# Nanobody variants against a DjlA N-terminal domain protein

The target is the co-chaperone DjlA N-terminal domain-containing protein from a Flavobacteriales bacterium.

Target sequence: MNDQKEDVYAALGHLFYSIAASDGNVAPAEAAKLKALVKAEWMPLEPSRDAVGTDLAYYIEIGFDHAHSSELGPEQAFDRFSTAFHDAPAAFDASTRHMVLRTAKAVANAFAGKSKAEQKVIDRLEKLFA

Starting nanobody, numbered sequentially: EVQLVESGGGLVQAGGSLRLSCAASGSTYRHAYRRWYRQAPGKQRELVASIISKSLIYYVDSVKGRFTISRDNAENTLYLQMNSLKPEDTAVYYCWDVPPSPDLPEYWGQGTQVTVSS

This is the structural model for those sequences.
Amino acid sequence: MNDQKEDVYAALGHLFYSIAASDGNVAPAEAAKLKALVKAEWMPLEPSRDAVGTDLAYYIEIGFDHAHSSELGPEQAFDRFSTAFHDAPAAFDASTRHMVLRTAKAVANAFAGKSKAEQKVIDRLEKLFA
Amino acid sequence: EVQLVESGGGLVQAGGSLRLSCAASGSTYRHAYRRWYRQAPGKQRELVASIISKSLIYYVDSVKGRFTISRDNAENTLYLQMNSLKPEDTAVYYCWDVPPSPDLPEYWGQGTQVTVSS
């Protein structure tokens, strides 16, 4: 099993949390909706599993749950993702970056549409991937 | 199956240190994502620290700078180094491990008592 993919997927969970939390607290029902959305976007495209058969997309949920349960600020959660990206840039090829951006925009639309706080996070992400 | 066994708890004076260990057993057990929780009398169980990787480590604010979570994957052991202990750290400490599937139950240890006297 490649531990680098698990770290990348957990870091994606922090990223998506930063978007969902950008306008305030994430209610439990909103957290559940976001996890379902991310899973639907990533399960068909990432068939890899860890050593005990766990879908690697589950690590996105794990990372989100940890950021949410730890009550991280959205800026802190984004910074954790940014660190993971800089530590392993080869894990984020063009196809992966496209999927991340697509999912991030879907998360932003699902929670409030076009709020300035969510767009600011999307802009930061686009700048990070430039 | 996975079994988690905590050890290293005990009675210690305020300002002292303890090192908790959580040994995990199971033929396929290699999960990176591990946590320490604690539960003080009359309170809900709270997350203390978690580790996903060397770069993804989290602490509750009340223990930052005093507690250090680490793991030894070769020994399947999770550690919590607890320094500068305070009476409010008194609790039963539990280790936790992520289930291999979201449809399966979480793995919990039985807990180890930490008592910090003033």
């Amino acid at each position: 099993m490649n531990d680098q993919k698990e770290d990348v997927y957990a870091a994606l969970g922090h990223l998506f949390y930063s978007i969902a939390a950008s306008d305030g607290n994430v209610a439990p029902a909103e957290a559940a909706k976001l996890k379902a959305l991310v899973k639907a976007e990533w399960m068909p495209l990432e068939p890899s599993r860890d050593a005990v058969g766990t879908d690697l997309a589950y690590y996105i949920e794990i990372g989100f749950d940890h950021a949410h349960s730890s009550e991280l600020g959205p800026e802190q959660a984004f910074d954790r993702f940014s660190t993971a990206f800089h530590d392993a840039p080869a894990a984020f090829d063009a196809s992966t970056r496209h999927m991340v951006l697509r999912t991030a925009k879907a998360v932003a639309n699902a929670f409030a549409g076009k709020s300035k706080a969510e767009q600011k996070v999307i802009d930061r992400l686009e700048k990070l991937f430039a | 199956e996975v079994q988690l066994v905590e050890s290293g708890g005990g009675l210690v004076q305020a300002g002292g240190s303890l090192r908790l260990s959580c040994a995990a057993s199971g033929s396929t057990y290699r999960h990176a994502y591990r946590r320490w929780y604690r539960q003080a009398p009359g309170k809900q169980r709270e997350l203390v620290a978690s580790i996903i990787s060397k770069s993804l480590i989290y602490y509750v604010d009340s223990v930052k700078g005093r507690f250090t979570i680490s793991r030894d994957n070769a020994e399947n052991t999770l550690y919590l180094q607890m320094n500068s202990l305070k009476p409010e750290d008194t609790a039963v400490y539990y280790c936790w491990d992520v289930p291999p599937s979201p449809d399966l139950p979480e793995y919990w240890g039985q807990g180890t008592q930490v008592t910090v006297s003033s």

All structures and outcomes here are computed, not measured, with each change judged from its predicted interface.

## Phenylalanine in place of Tyr33 and Leu56, isoleucine in place of Pro100

What does one hydrophobic swap in each binding loop (CDR) do? The modelled interface improves greatly, making this variant the running best. In CDR2, Leu56 only grazed the target, whereas Phe56 lies against its Asp7, Ala10, Ala11, His14, Arg80 and Ala84. The broad ring plausibly fills space left by the small alanines.

As the pose shifts, Phe33 keeps target Ile62 but loses His66, and Ile100 trades a backbone hydrogen bond to target Thr54 for packing. The three swaps share the credit.

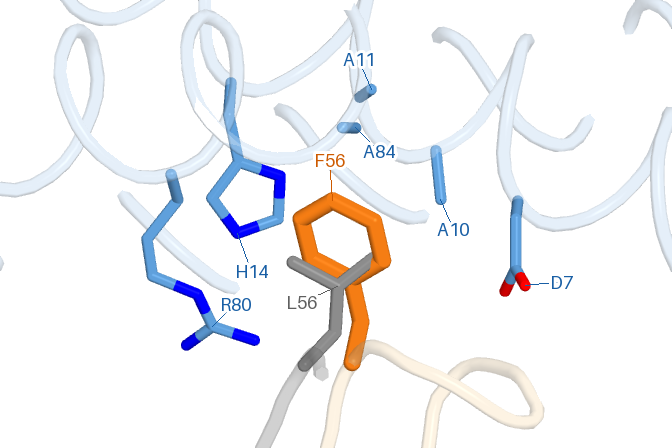
Phenylalanine (orange) in place of Leu56 (gray), with target Asp7, Ala10, Ala11, His14, Arg80 and Ala84 (blue). Only one of the repeated predictions is pictured each time, with dashes for its possible hydrogen bonds; the text counts only contacts that most of the models share.

## Threonine in place of Ser53, arginine in place of Ser55 and Pro102

How does the target receive added positive charge in CDR2 and CDR3? Predicted binding is stronger, and this becomes the running best. Ser55 hydrogen-bonded to target Asp7 and Arg80; the longer Arg55 forms salt bridges with Asp7 and Asp87. Arg102 reaches target Glu61, where proline had no steady contact, and Thr53 preserves serine's hydrogen bond to Asp7. The pose shifts again, and charge pairing probably contributes to the gain.

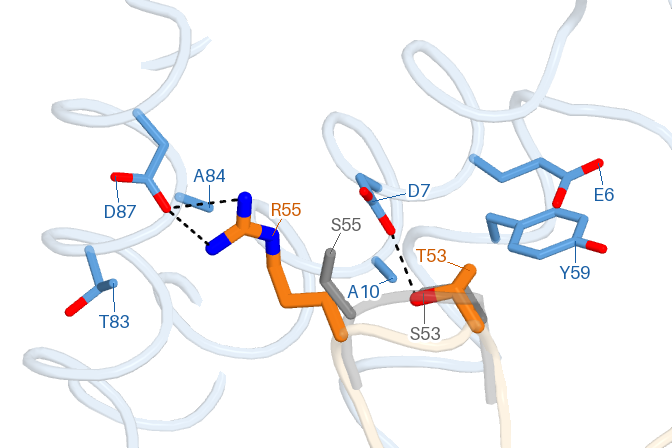
Arginine in place of Ser55 and threonine in place of Ser53, near target Glu6, Asp7 and Asp87.

## Arginine in place of Ser50, asparagine in place of Thr53

Can larger polar residues take over these CDR2 hydrogen bonds? The pair is computed to be highly unfavorable. Ser50 bonded to target His66 and Thr53 to Asp7, but the variant cannot be placed reliably. Crowding by arginine is one possible cause.

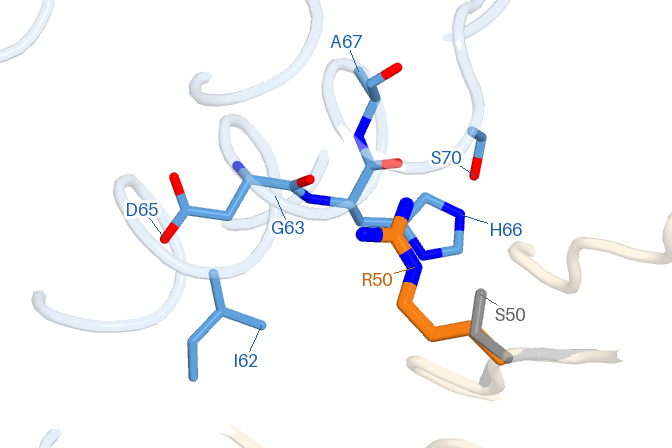
Arginine in place of Ser50, overlaid on the earlier pose near target Asp65, His66 and Ser70.

## Arginine in place of Ser50, methionine in place of Ile57, phenylalanine in place of Tyr58

How does Arg50 fare with different CDR2 partners? Predicted binding is far weaker. Binder Ile57 made a backbone hydrogen bond to target Arg80, and binder Tyr58 rested on Ser70. No dependable pose emerges, so new contacts cannot be read, though the recurring arginine is suspect.

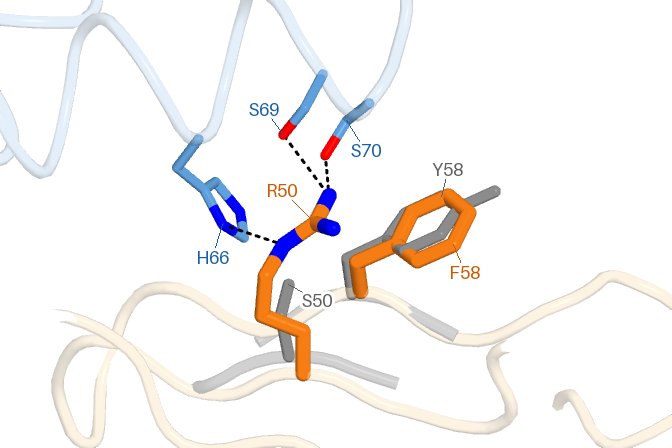
Arginine in place of Ser50 and phenylalanine in place of Tyr58, near target His66, Ser69 and Ser70.

## Valine in place of Pro99, tyrosine in place of Ser101

Do CDR3 residues that merely brush target Tyr58 matter? The modelled interface improves, giving a new running best. Neither replacement touches the target steadily, so the effect seems indirect. In the shifted pose, binder Arg30 forms salt bridges with target Glu6 and Asp50, and binder Ala32 meets Tyr59, while binder Arg34 releases Asp50 and Tyr59.

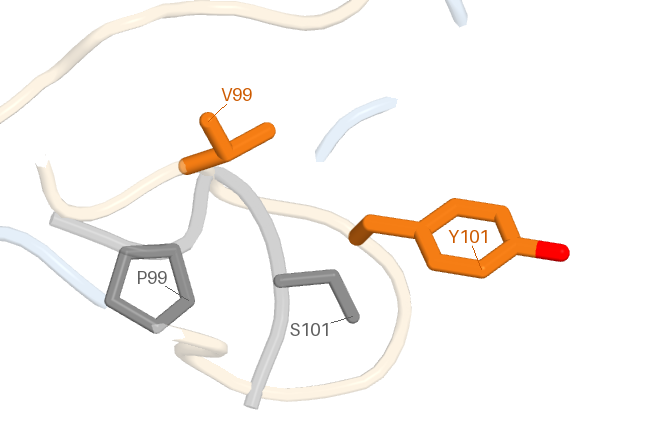
Valine in place of Pro99 and tyrosine in place of Ser101, with the old binder overlaid on the new pose and no target residue close enough to draw.

## Serine in place of Ala32, arginine in place of Ser50

What follows from pairing Arg50 with a polar swap in CDR1? The modelled interface deteriorates sharply. Arginine hydrogen-bonds to target His66, Ser69 and Ser70, but the pose moves, Ser32 loses alanine's packing on target Tyr59, and binder Arg30 loses both salt bridges. Every Arg50 variant fares badly, suggesting that this position needs a small residue.

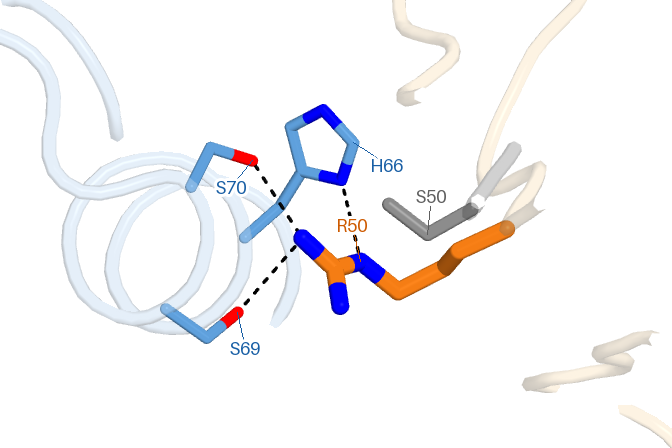
Arginine in place of Ser50, beside target His66, Ser69 and Ser70.

## Aspartate in place of Phe33, leucine in place of Phe56, proline in place of Ile100

What if two starting residues return alongside an acid in CDR1? Predicted binding is much weaker, with no trustworthy pose. Phe56 covered the target's alanine patch, Ile100 packed on its Thr54, Tyr58, Tyr59 and Ile62, and Phe33 lay on Ile62 and His66. A charge beside nonpolar Ile62 probably compounds the loss of packing.

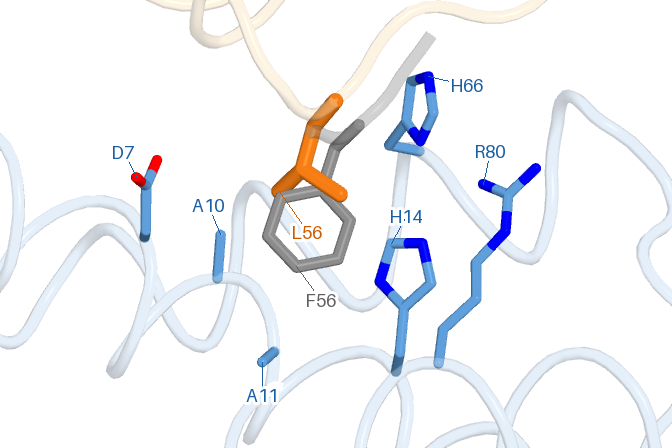
Leucine in place of Phe56, near target Ala10, Ala11, His14 and His66.

## Tyrosine in place of Phe56, glutamine in place of Tyr58

Is there a use for more hydrogen bonding in CDR2? These swaps are computed to be unfavorable. Tyr56 bonds to the backbone of target Asp7 and Ala11 but loses phenylalanine's contacts with Arg80 and His66. Gln58 bonds to target Arg80 but gives up packing on His66. The new bonds apparently do not repay what is lost.

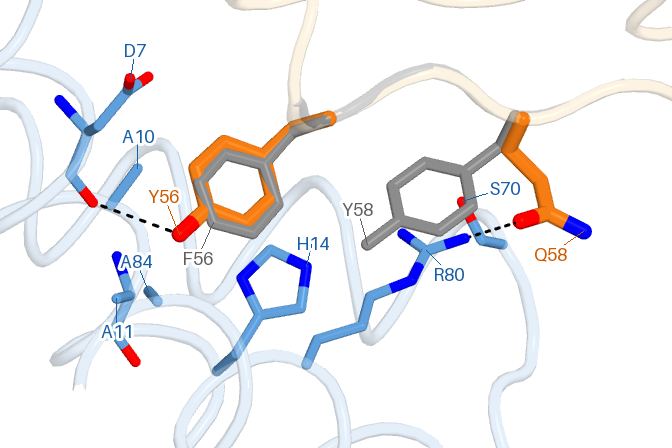
Tyrosine in place of Phe56 and glutamine in place of Tyr58, near target Asp7, Ala11, Ser70 and Arg80.

## Glutamate in place of Arg35, glycine in place of Phe56

What comes of reversing a CDR1 charge and removing a CDR2 ring? The modelled interface deteriorates greatly. Glu35 loses arginine's hydrogen bond to target Ser69, Gly56 makes no steady contact, and the pose shifts. Leaving target Ala10, Ala11 and His14 without the ring is probably costly.

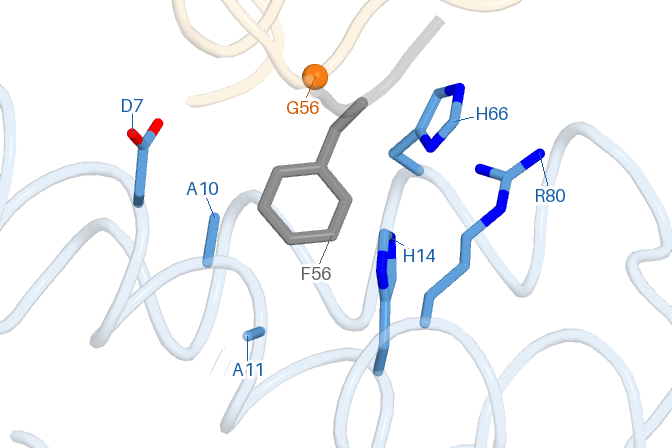
Glycine in place of Phe56, near target Ala10, Ala11 and His14.

## Glycine in place of Arg55, proline in place of Asp103

How much do these charges in CDR2 and CDR3 matter? Without them, predicted binding is far weaker. Gly55 cannot reproduce the salt bridges to target Asp7 and Asp87, and Pro103 loses the one to Lys39. The combined result suggests that charge pairs help anchor the nanobody.

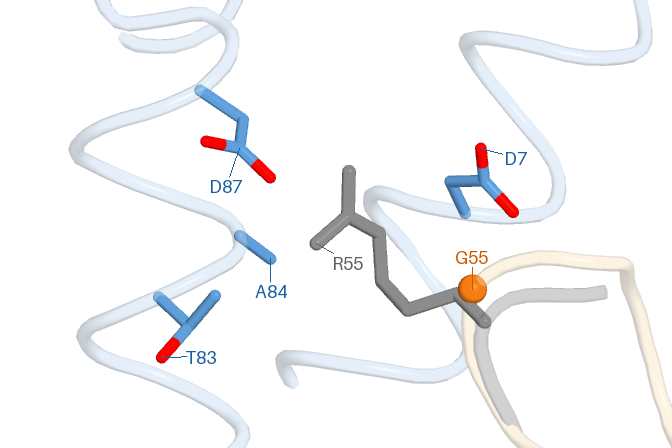
Glycine in place of Arg55, near target Asp7, Ala84 and Asp87.

## Serine in place of Thr28, arginine in place of Leu104

Does a charge suit this CDR3 packing position? The variant is computed to be unfavorable. Leu104 packed on target Tyr58, Glu61 and Ile62. Arginine forms a salt bridge with Glu61 but leaves Ile62 and approaches the target's positive Lys35, which may repel it. In CDR1, Ser28 loses only a faint touch on target Val52.

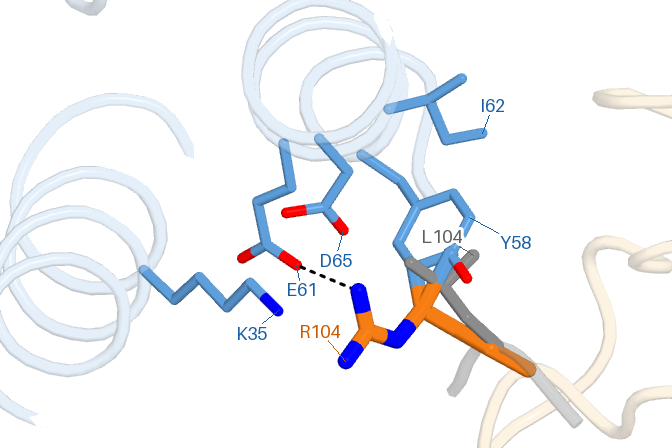
Arginine in place of Leu104, near target Lys35, Tyr58, Glu61 and Ile62.

## Threonine in place of Ile52, lysine in place of Tyr58

Can these CDR2 positions turn polar? Predicted binding weakens drastically, and the pose becomes uncertain. Binder Ile52 sat among target Ala10, Tyr59, Ile62 and His66, a largely nonpolar site that threonine probably fills poorly. Lysine also removes the ring that lay on target His66 and Ser70.

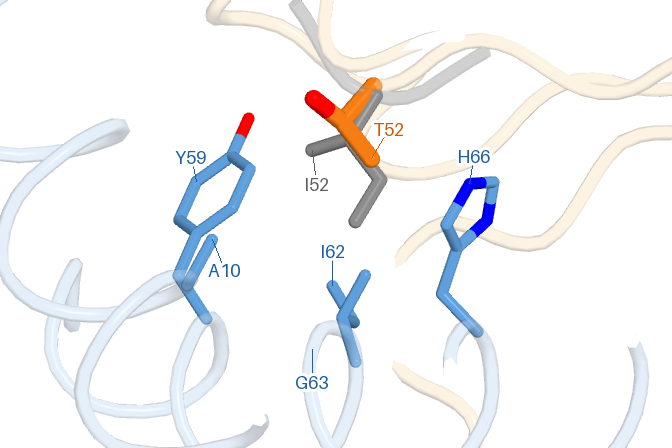
Threonine in place of Ile52, overlaid on the earlier pose near target Ala10, Tyr59, Ile62 and His66.

## Phenylalanine in place of Tyr29, valine in place of Ile52, glycine in place of Asp103

What does trimming a side chain in each loop do? The modelled interface deteriorates. Phe29 packs on target Val52, which tyrosine only skimmed, but the binder's shorter Val52 no longer reaches target Ala10, and Gly103 loses the salt bridge to Lys39. The pose shifts, and binder Arg30 loses its salt bridges too.

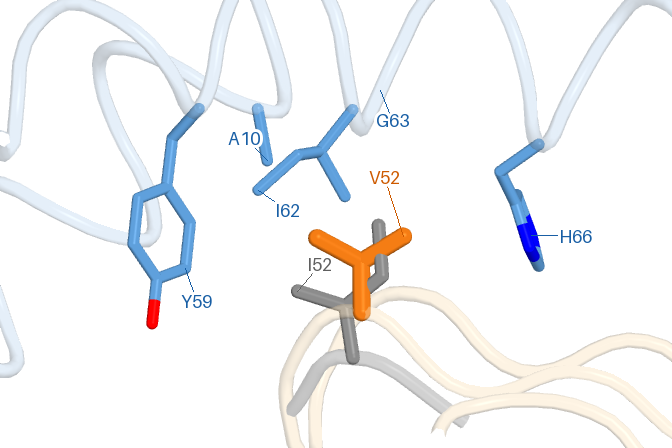
Valine in place of Ile52, near target Ala10, Tyr59, Ile62 and His66.

## Methionine in place of Phe56, proline in place of Ile100 and Arg102

How do a flexible CDR2 side chain and two CDR3 prolines combine? They are computed to be strongly unfavorable. Met56 retains target Ala10, Ala11 and His14 but loses Asp7, His66 and Arg80. Pro100 keeps only target Tyr58 from isoleucine's contacts, and Pro102 loses the backbone hydrogen bond to that tyrosine. Thinner contact in both loops is the likely cost.

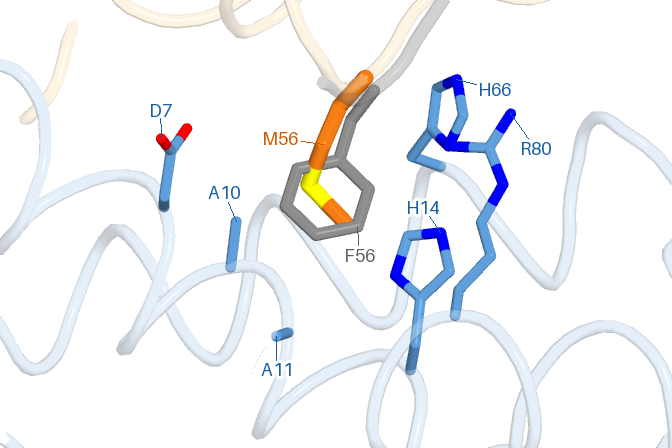
Methionine in place of Phe56, near target Asp7, Ala10, Ala11, His14 and Arg80.

## Leucine in place of Ile51, methionine in place of Ile52, tryptophan in place of Tyr58

Are other hydrophobic shapes interchangeable in CDR2? Predicted binding is much weaker. Position 51 has no steady contact either way, Met52 keeps isoleucine's partners and adds target Gly63, and Trp58 keeps Ser70 but loses His66. These modest contact changes do not explain so large a decline.

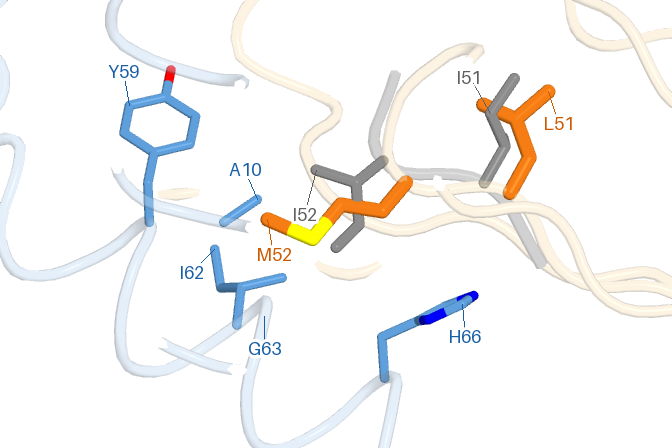
Methionine in place of Ile52 and leucine in place of Ile51, near target Tyr59, Ile62, Gly63 and His66.

## Asparagine in place of Tyr29, leucine in place of Tyr58

What happens when CDR1 and CDR2 each give up a tyrosine? The modelled interface deteriorates. Asn29 packs on target Val52, previously just grazed, and Leu58 keeps target His66 while exchanging Ser70 for Leu72. Binder Arg30 loses both salt bridges and binder Ala32 leaves target Tyr59, which may outweigh the new packing.

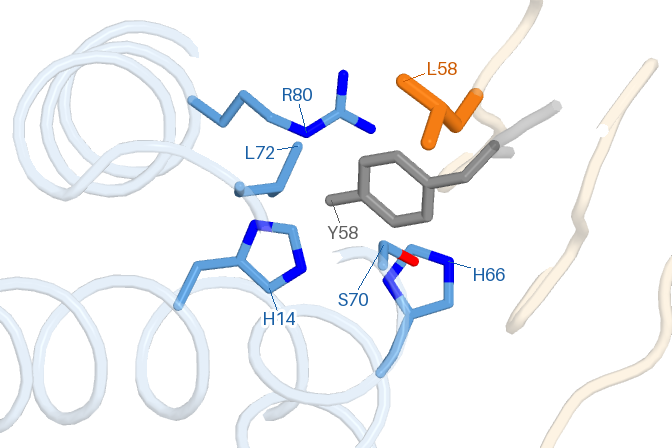
Leucine in place of Tyr58, near target His66, Ser70 and Leu72.

## The resulting design and the target's preferences

The best design overall is the variant that introduces Val99 and Tyr101, retaining Phe33, Thr53, Arg55, Phe56, Ile100 and Arg102. Its interface is confidently modelled, and its predicted binding is far stronger than the starting nanobody's.

Final sequence: EVQLVESGGGLVQAGGSLRLSCAASGSTYRHAFRRWYRQAPGKQRELVASIITKRFIYYVDSVKGRFTISRDNAENTLYLQMNSLKPEDTAVYYCWDVVIYRDLPEYWGQGTQVTVSS

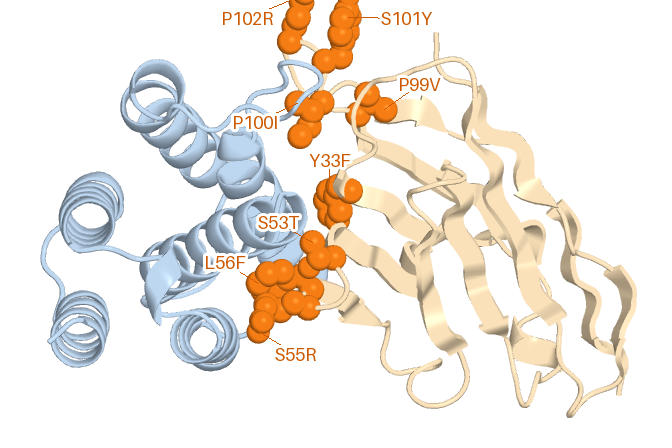
The final complex, with the target pale blue, the binder pale orange and side chains that differ from the start as orange spheres.

Because every variant combines swaps, preferences at single positions are inferences. The predictions favor a hydrophobic center: binder Phe56 over target Ala10, Ala11 and His14, with binder Phe33, Ile52, Ile100 and Leu104 around target Ile62 and its neighbors. They also favor complementary charges, with binder Arg30 meeting target Glu6 and Asp50, binder Arg55 meeting Asp7 and Asp87, and binder Asp103 meeting Lys39. Beside target His66, they prefer a small serine at binder position 50 and tyrosine at 58.

They disfavor arginine at binder position 50, polar or charged replacements at packing sites, prolines at the CDR3 contact positions, and exchanging packing for extra hydrogen bonds.